User: Which surface of thionin-like protein 2, from Malpighiales, does this 72-residue minibinder cover?

Target: MKTMEERRARSLMVVFMVLGMAVGQSNASSFGDCYKGCFLLCVLTTSNSLVSCGAECLKDCIIPSSITSLTGKEQTHYFCKFGCASSLCTNFSTKQDPGEEKVAKCVDSCSSRCSKNFSP

Starting binder: PSMEEKFKRAYMGAALDAIMEQIEERKAAGEDLSDEETEAEVQRRMKEAEGLFMEAMKSVMAKMAEAEGLKN

Expert: Mainly the helical stretch from target Gln75 to Leu88. The binder's first helix lies along it, while its second also reaches target Ala55, Lys59 and Thr68. All structures and binding outcomes here are computational estimates, and none has been measured. Each mutant is compared with the baseline, the best design so far.

User: What does Y11L do? Binder Tyr11, in the first helix, rests against target Phe82 and Gly83 and hydrogen-bonds to Ser86.

Expert: It brings a large predicted loss, and the mutant cannot be placed reliably on the target. Leucine lacks both the flat ring and the polar group, and either could matter.

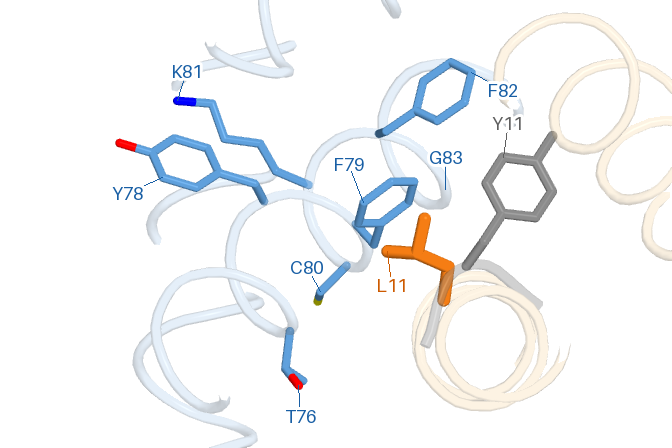
Y11L overlaid on the baseline pose near target Phe79, Phe82 and Gly83, with the old side chain gray, the new one orange and target residues blue. The close-ups each come from a single predicted structure, whose polar contacts are dashed; the text follows the consensus of the predictions, so the two can differ.

User: And A14I? Binder Ala14, a turn further along, touches target Cys80, Gly83 and Cys84.

Expert: This mutant is predicted to bind far worse, with no dependable pose. The helices probably approach too closely here for a branched side chain.

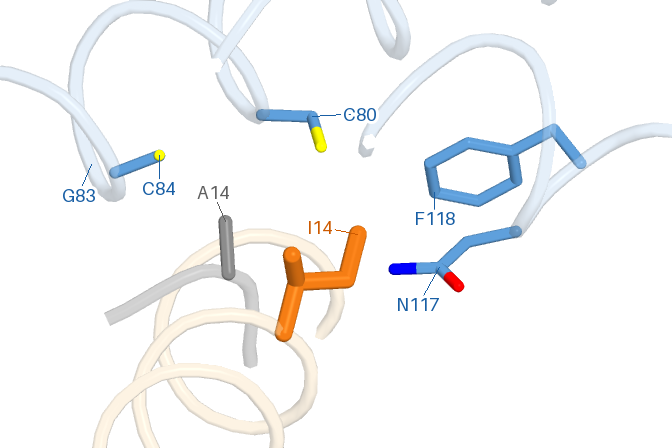
A14I overlaid on the baseline pose beside target Cys80, Gly83 and Cys84.

User: Binder Ala18, on the same helix, meets target Leu88. What about A18E?

Expert: Affinity is expected to fall sharply, and the binding geometry becomes uncertain. Glutamate adds both bulk and charge beside a nonpolar residue, so either may be responsible.

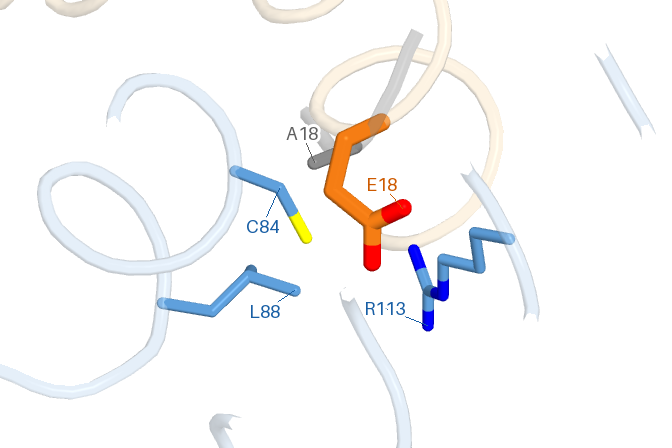
A18E on the baseline pose, with target Cys84, Leu88 and Arg113.

User: In the second helix, binder Arg45 hydrogen-bonds to the backbone of target Ser87. How does R45W fare?

Expert: The predicted loss is large, and no trustworthy complex emerges. A rigid indole probably cannot reproduce the reach of arginine's flexible hydrogen-bond donor.

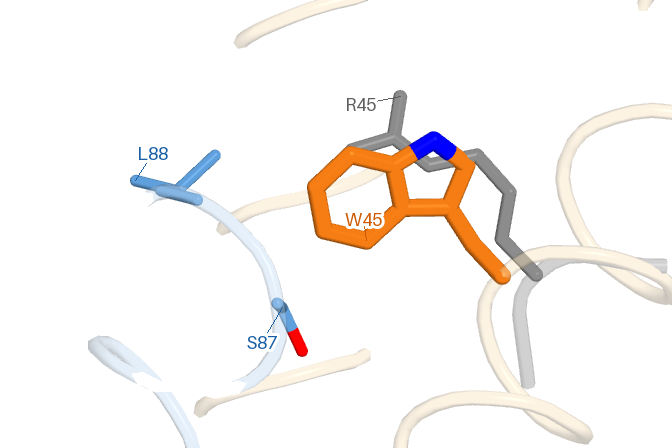
R45W on the baseline pose, next to target Ser87 and Leu88.

User: What if A18K puts a positive charge at the binder's contact with target Leu88?

Expert: It is predicted to bind far worse, without a settled pose. Both charges fare badly, which suggests a problem with size or with burying any charge.

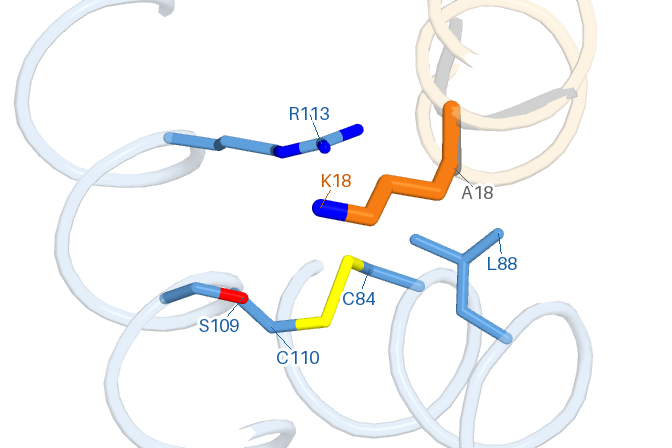
A18K superimposed on the baseline pose near target Cys84, Leu88 and Arg113.

User: How about Y11M, replacing the binder ring that lies against target Phe82 and Gly83?

Expert: That is expected to reduce affinity greatly, and the placement is unreliable. Methionine is hydrophobic and adaptable, but that apparently does not make up for the ring or its polar group.

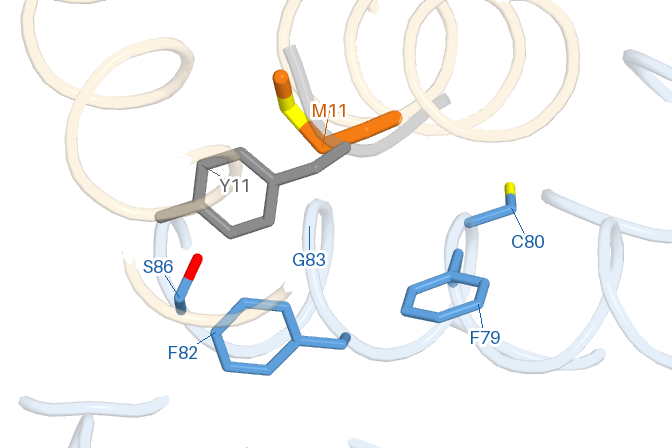
Y11M with target Phe79, Phe82, Gly83 and Ser86.

User: Binder Lys63, in the second helix, forms a salt bridge with target Asp60 but sits near the like charge of target Lys59. What does K63H do?

Expert: Predicted binding is essentially unchanged, so the baseline stays. Histidine makes no lasting target contact, and removing an attraction together with a repulsion may roughly cancel out.

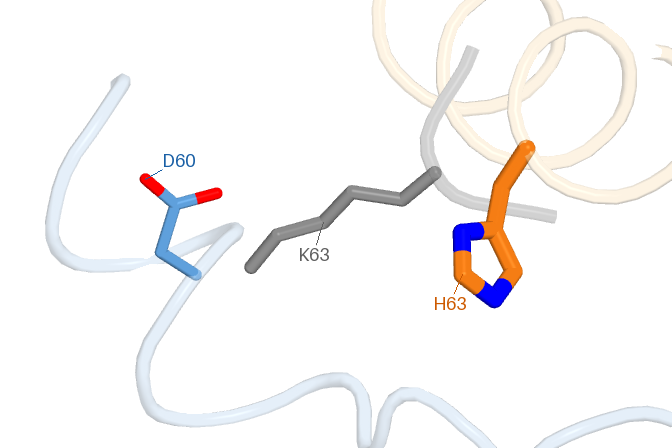
K63H and target Asp60.

User: And A18Q, a neutral replacement for the binder alanine beside target Leu88?

Expert: A large predicted loss follows, with no well-defined complex. Charge alone therefore seems unlikely to explain this position's sensitivity.

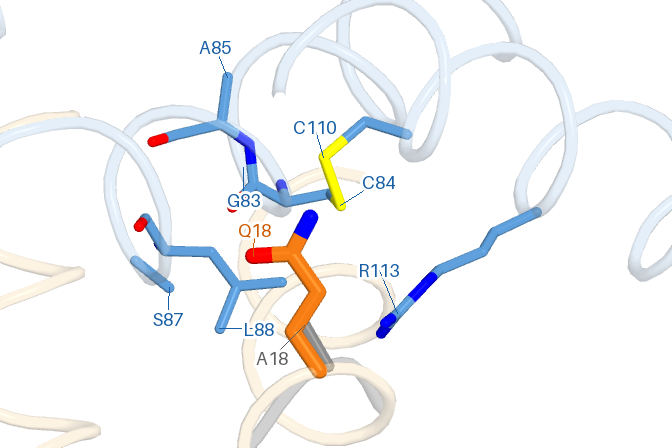
A18Q overlaid on the baseline pose among target Cys84, Ser87, Leu88 and Arg113.

User: Binder Ala10, in the first helix, nestles against target Thr76 and Phe79. What happens with A10G?

Expert: The mutant is predicted to bind much worse, and its position is uncertain. Glycine removes the packing methyl group and tends to loosen helices, and both effects could contribute.

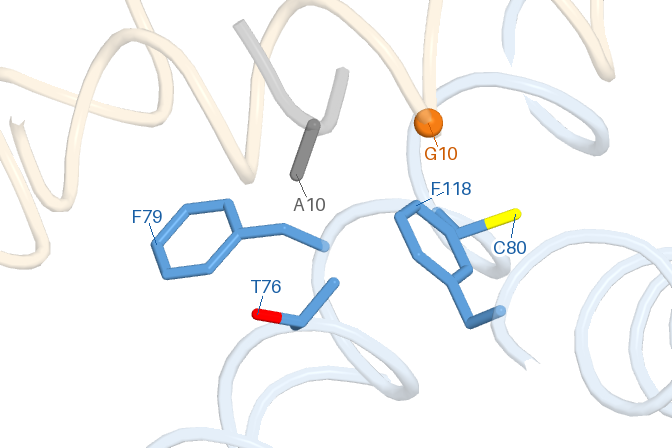
A10G near target Thr76, Phe79 and Cys80.

User: What does A14F do where the binder meets target Cys80, Gly83 and Cys84?

Expert: Expected affinity drops steeply, leaving no credible pose. As with isoleucine, the likely cause is too little room between the helices.

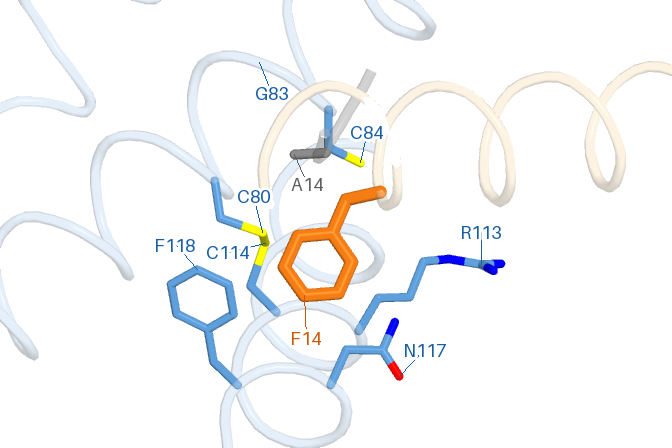
A14F with target Cys80, Gly83, Cys84 and Phe118.

User: And Y11R, at the binder tyrosine contacting target Phe82, Gly83 and Ser86?

Expert: It gives a large predicted loss and no reliable arrangement. Arginine can donate hydrogen bonds, so that ability seems insufficient. Like leucine and methionine, it lacks an aromatic ring.

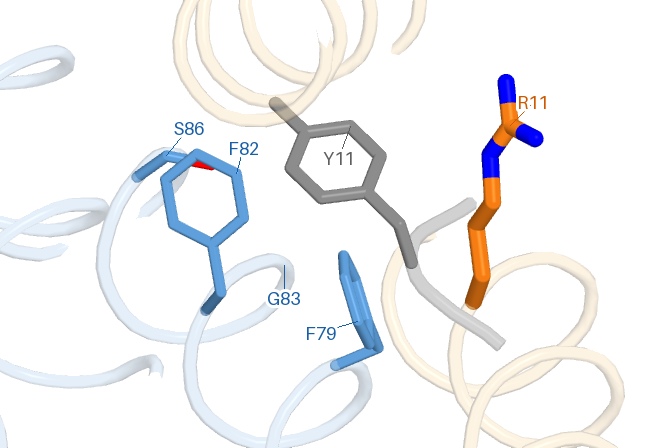
Y11R placed on the baseline pose by target Phe82, Gly83 and Ser86.

User: How does A18N, with a shorter amide, fare at the binder position facing target Leu88?

Expert: It is predicted to bind far worse, and the pose is unresolved. Even asparagine may be too big or polar here, and it also suits helices less well than alanine.

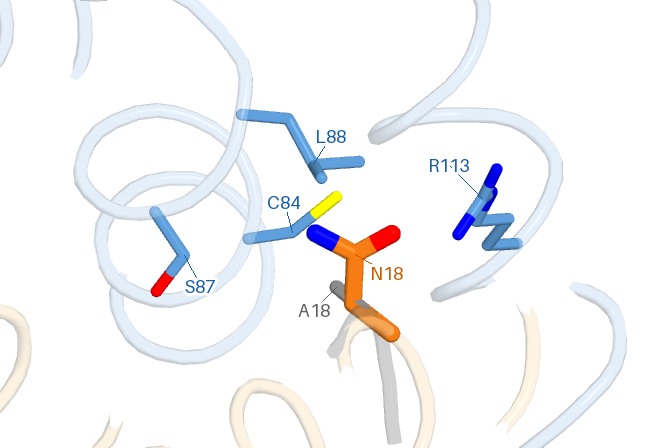
A18N on the baseline pose beside target Cys84, Ser87 and Leu88.

User: What about A18W, offering target Leu88 a ring in place of the binder's methyl group?

Expert: The predicted loss is large, with no convincing placement. Charged, neutral polar and aromatic replacements all exceed alanine in size, making crowding the simplest inference. The starting design remains the baseline.

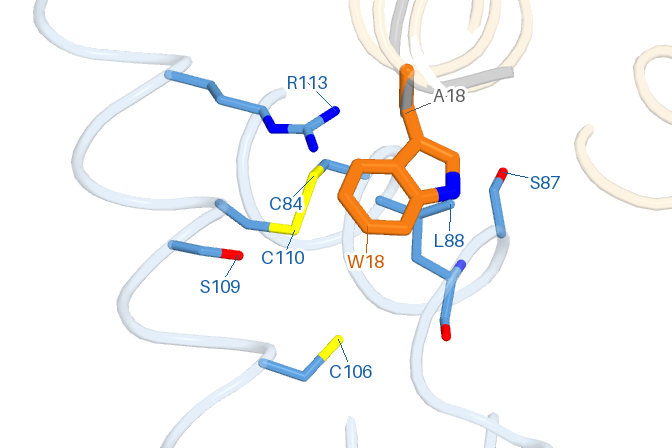
A18W overlaid on the baseline pose near target Cys84, Leu88, Cys110 and Arg113.

User: Binder Lys6, in the first helix, has no persistent target contact. What does K6R do?

Expert: It is expected to enhance affinity and joins the baseline. Arginine keeps the positive charge and only grazes target Gly72 and Gln75, so the contacts do not really explain the gain.

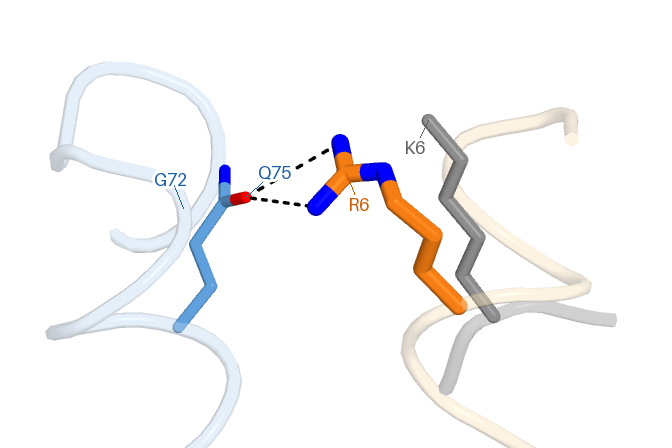
K6R with target Gly72 and Gln75.

User: Next door, binder Phe7 leans on target Gln75 and Phe79. How does F7N compare?

Expert: It yields a predicted gain and is carried forward with K6R. Asparagine keeps both contacts and hydrogen-bonds to target Gln75, so an amide may suit this partly polar patch better. Binder Met3, Arg6 and Ala15 also gain packing against target Gln75, Thr76 and Gly83, respectively. Binder Tyr11 loses its hydrogen bond to target Ser86, suggesting that bond is dispensable.

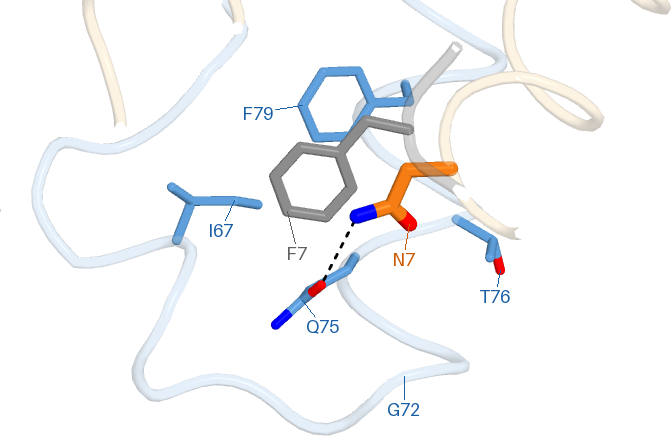
F7N beside target Gln75, Thr76 and Phe79.

User: Binder Ala56, in the second helix, sits against target Lys59 and Phe82. What follows from A56G?

Expert: It is predicted to bind worse, so alanine stays. Glycine only brushes target Lys59, and packing disappears between binder Met3 and target Gln75 and between binder Leu52 and target Phe82. The methyl group probably helps seat or stiffen this helix.

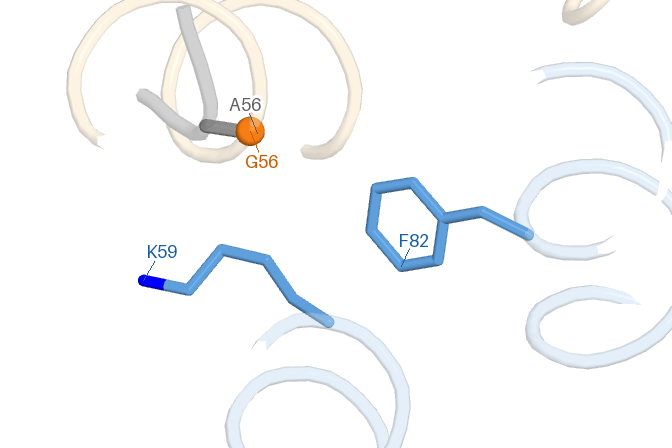
A56G with target Lys59 and Phe82.

User: In the current baseline, binder Tyr11 touches target Phe79, Phe82 and Gly83. What about Y11H?

Expert: This mutant is predicted to bind better and becomes the baseline. Histidine retains those contacts and hydrogen-bonds to the backbone of target Gly83. A compact aromatic ring with a well-placed polar atom may supply what leucine, methionine and arginine cannot, although those mutants lack K6R and F7N.

Elsewhere, binder Asn7 gains a hydrogen bond to the backbone of target Thr76, and binder Ala10 meets target Cys80. Binder Arg6 and Ala14 lose their packing against target Thr76 and Gly83, respectively.

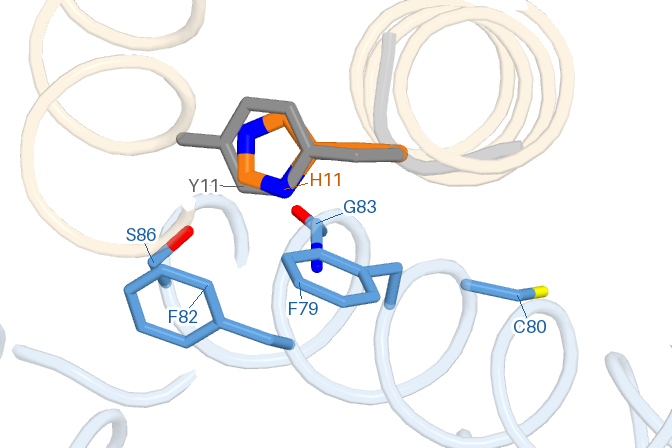
Y11H among target Phe79, Phe82, Gly83 and Ser86.

User: Binder Val60, in the second helix, contacts target Ile67. What does V60L change?

Expert: Expected affinity stays about level, and valine is retained. Leucine touches target Phe79 as well as Ile67, and binder Ala10 picks up target Phe118, but these added contacts bring no evident benefit.

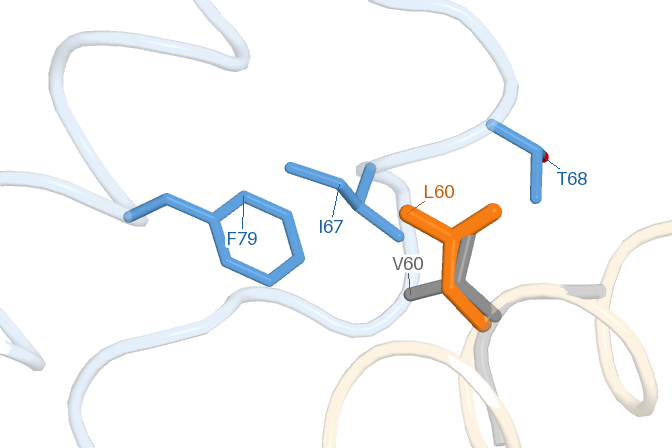
V60L near target Ile67, Thr68 and Phe79.

User: And M57W? Binder Met57, on that same helix, lies against target Phe79.

Expert: There is no clear predicted gain or loss, so the baseline holds. Tryptophan meets the same target residue, suggesting that the extra bulk fits but adds little.

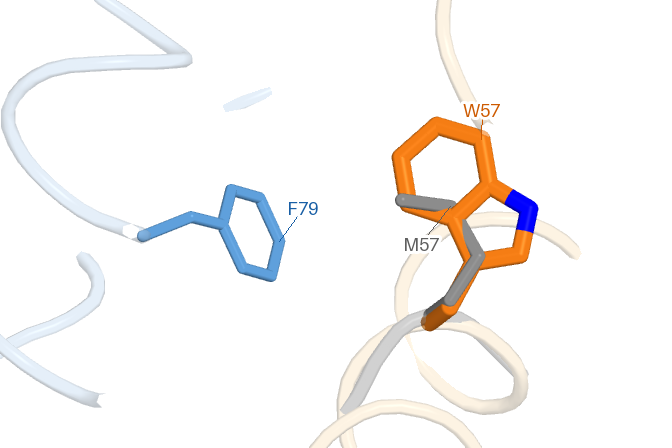
M57W and target Phe79.

User: Which design ranks highest overall?

Expert: The one with the substitutions K6R, F7N and Y11H. It is predicted to bind far better than the start, and its interface is modelled with confidence.

Final binder: PSMEERNKRAHMGAALDAIMEQIEERKAAGEDLSDEETEAEVQRRMKEAEGLFMEAMKSVMAKMAEAEGLKN

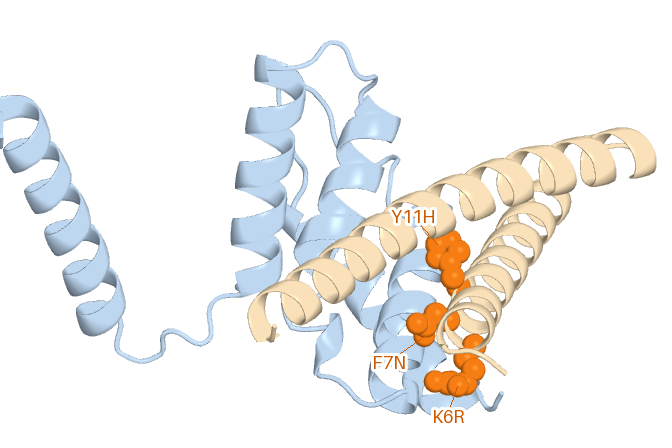
The whole final complex, with the target pale blue, the binder pale orange and the K6R, F7N and Y11H side chains as orange spheres.

User: What does this target want from a binder?

Expert: The predictions favor a first helix that fits closely along target Thr76 to Leu88, with alanine at binder positions 10, 14 and 18. They favor an aromatic ring at binder position 11, preferably histidine bonding to the backbone of target Gly83, and asparagine at binder position 7 to engage target Gln75 and Thr76. Arginine is preferred to lysine at binder position 6, for unclear reasons.

In the second helix, they favor binder Arg45 reaching the backbone of target Ser87, and binder Ala56 against target Lys59 and Phe82. Binder positions 57, 60 and 63 each tolerate the substitution examined. The changes to avoid in the binder, on these predictions, are larger side chains at 14 or 18, glycine at 10 or 56, nonaromatic replacements at 11, and tryptophan at 45.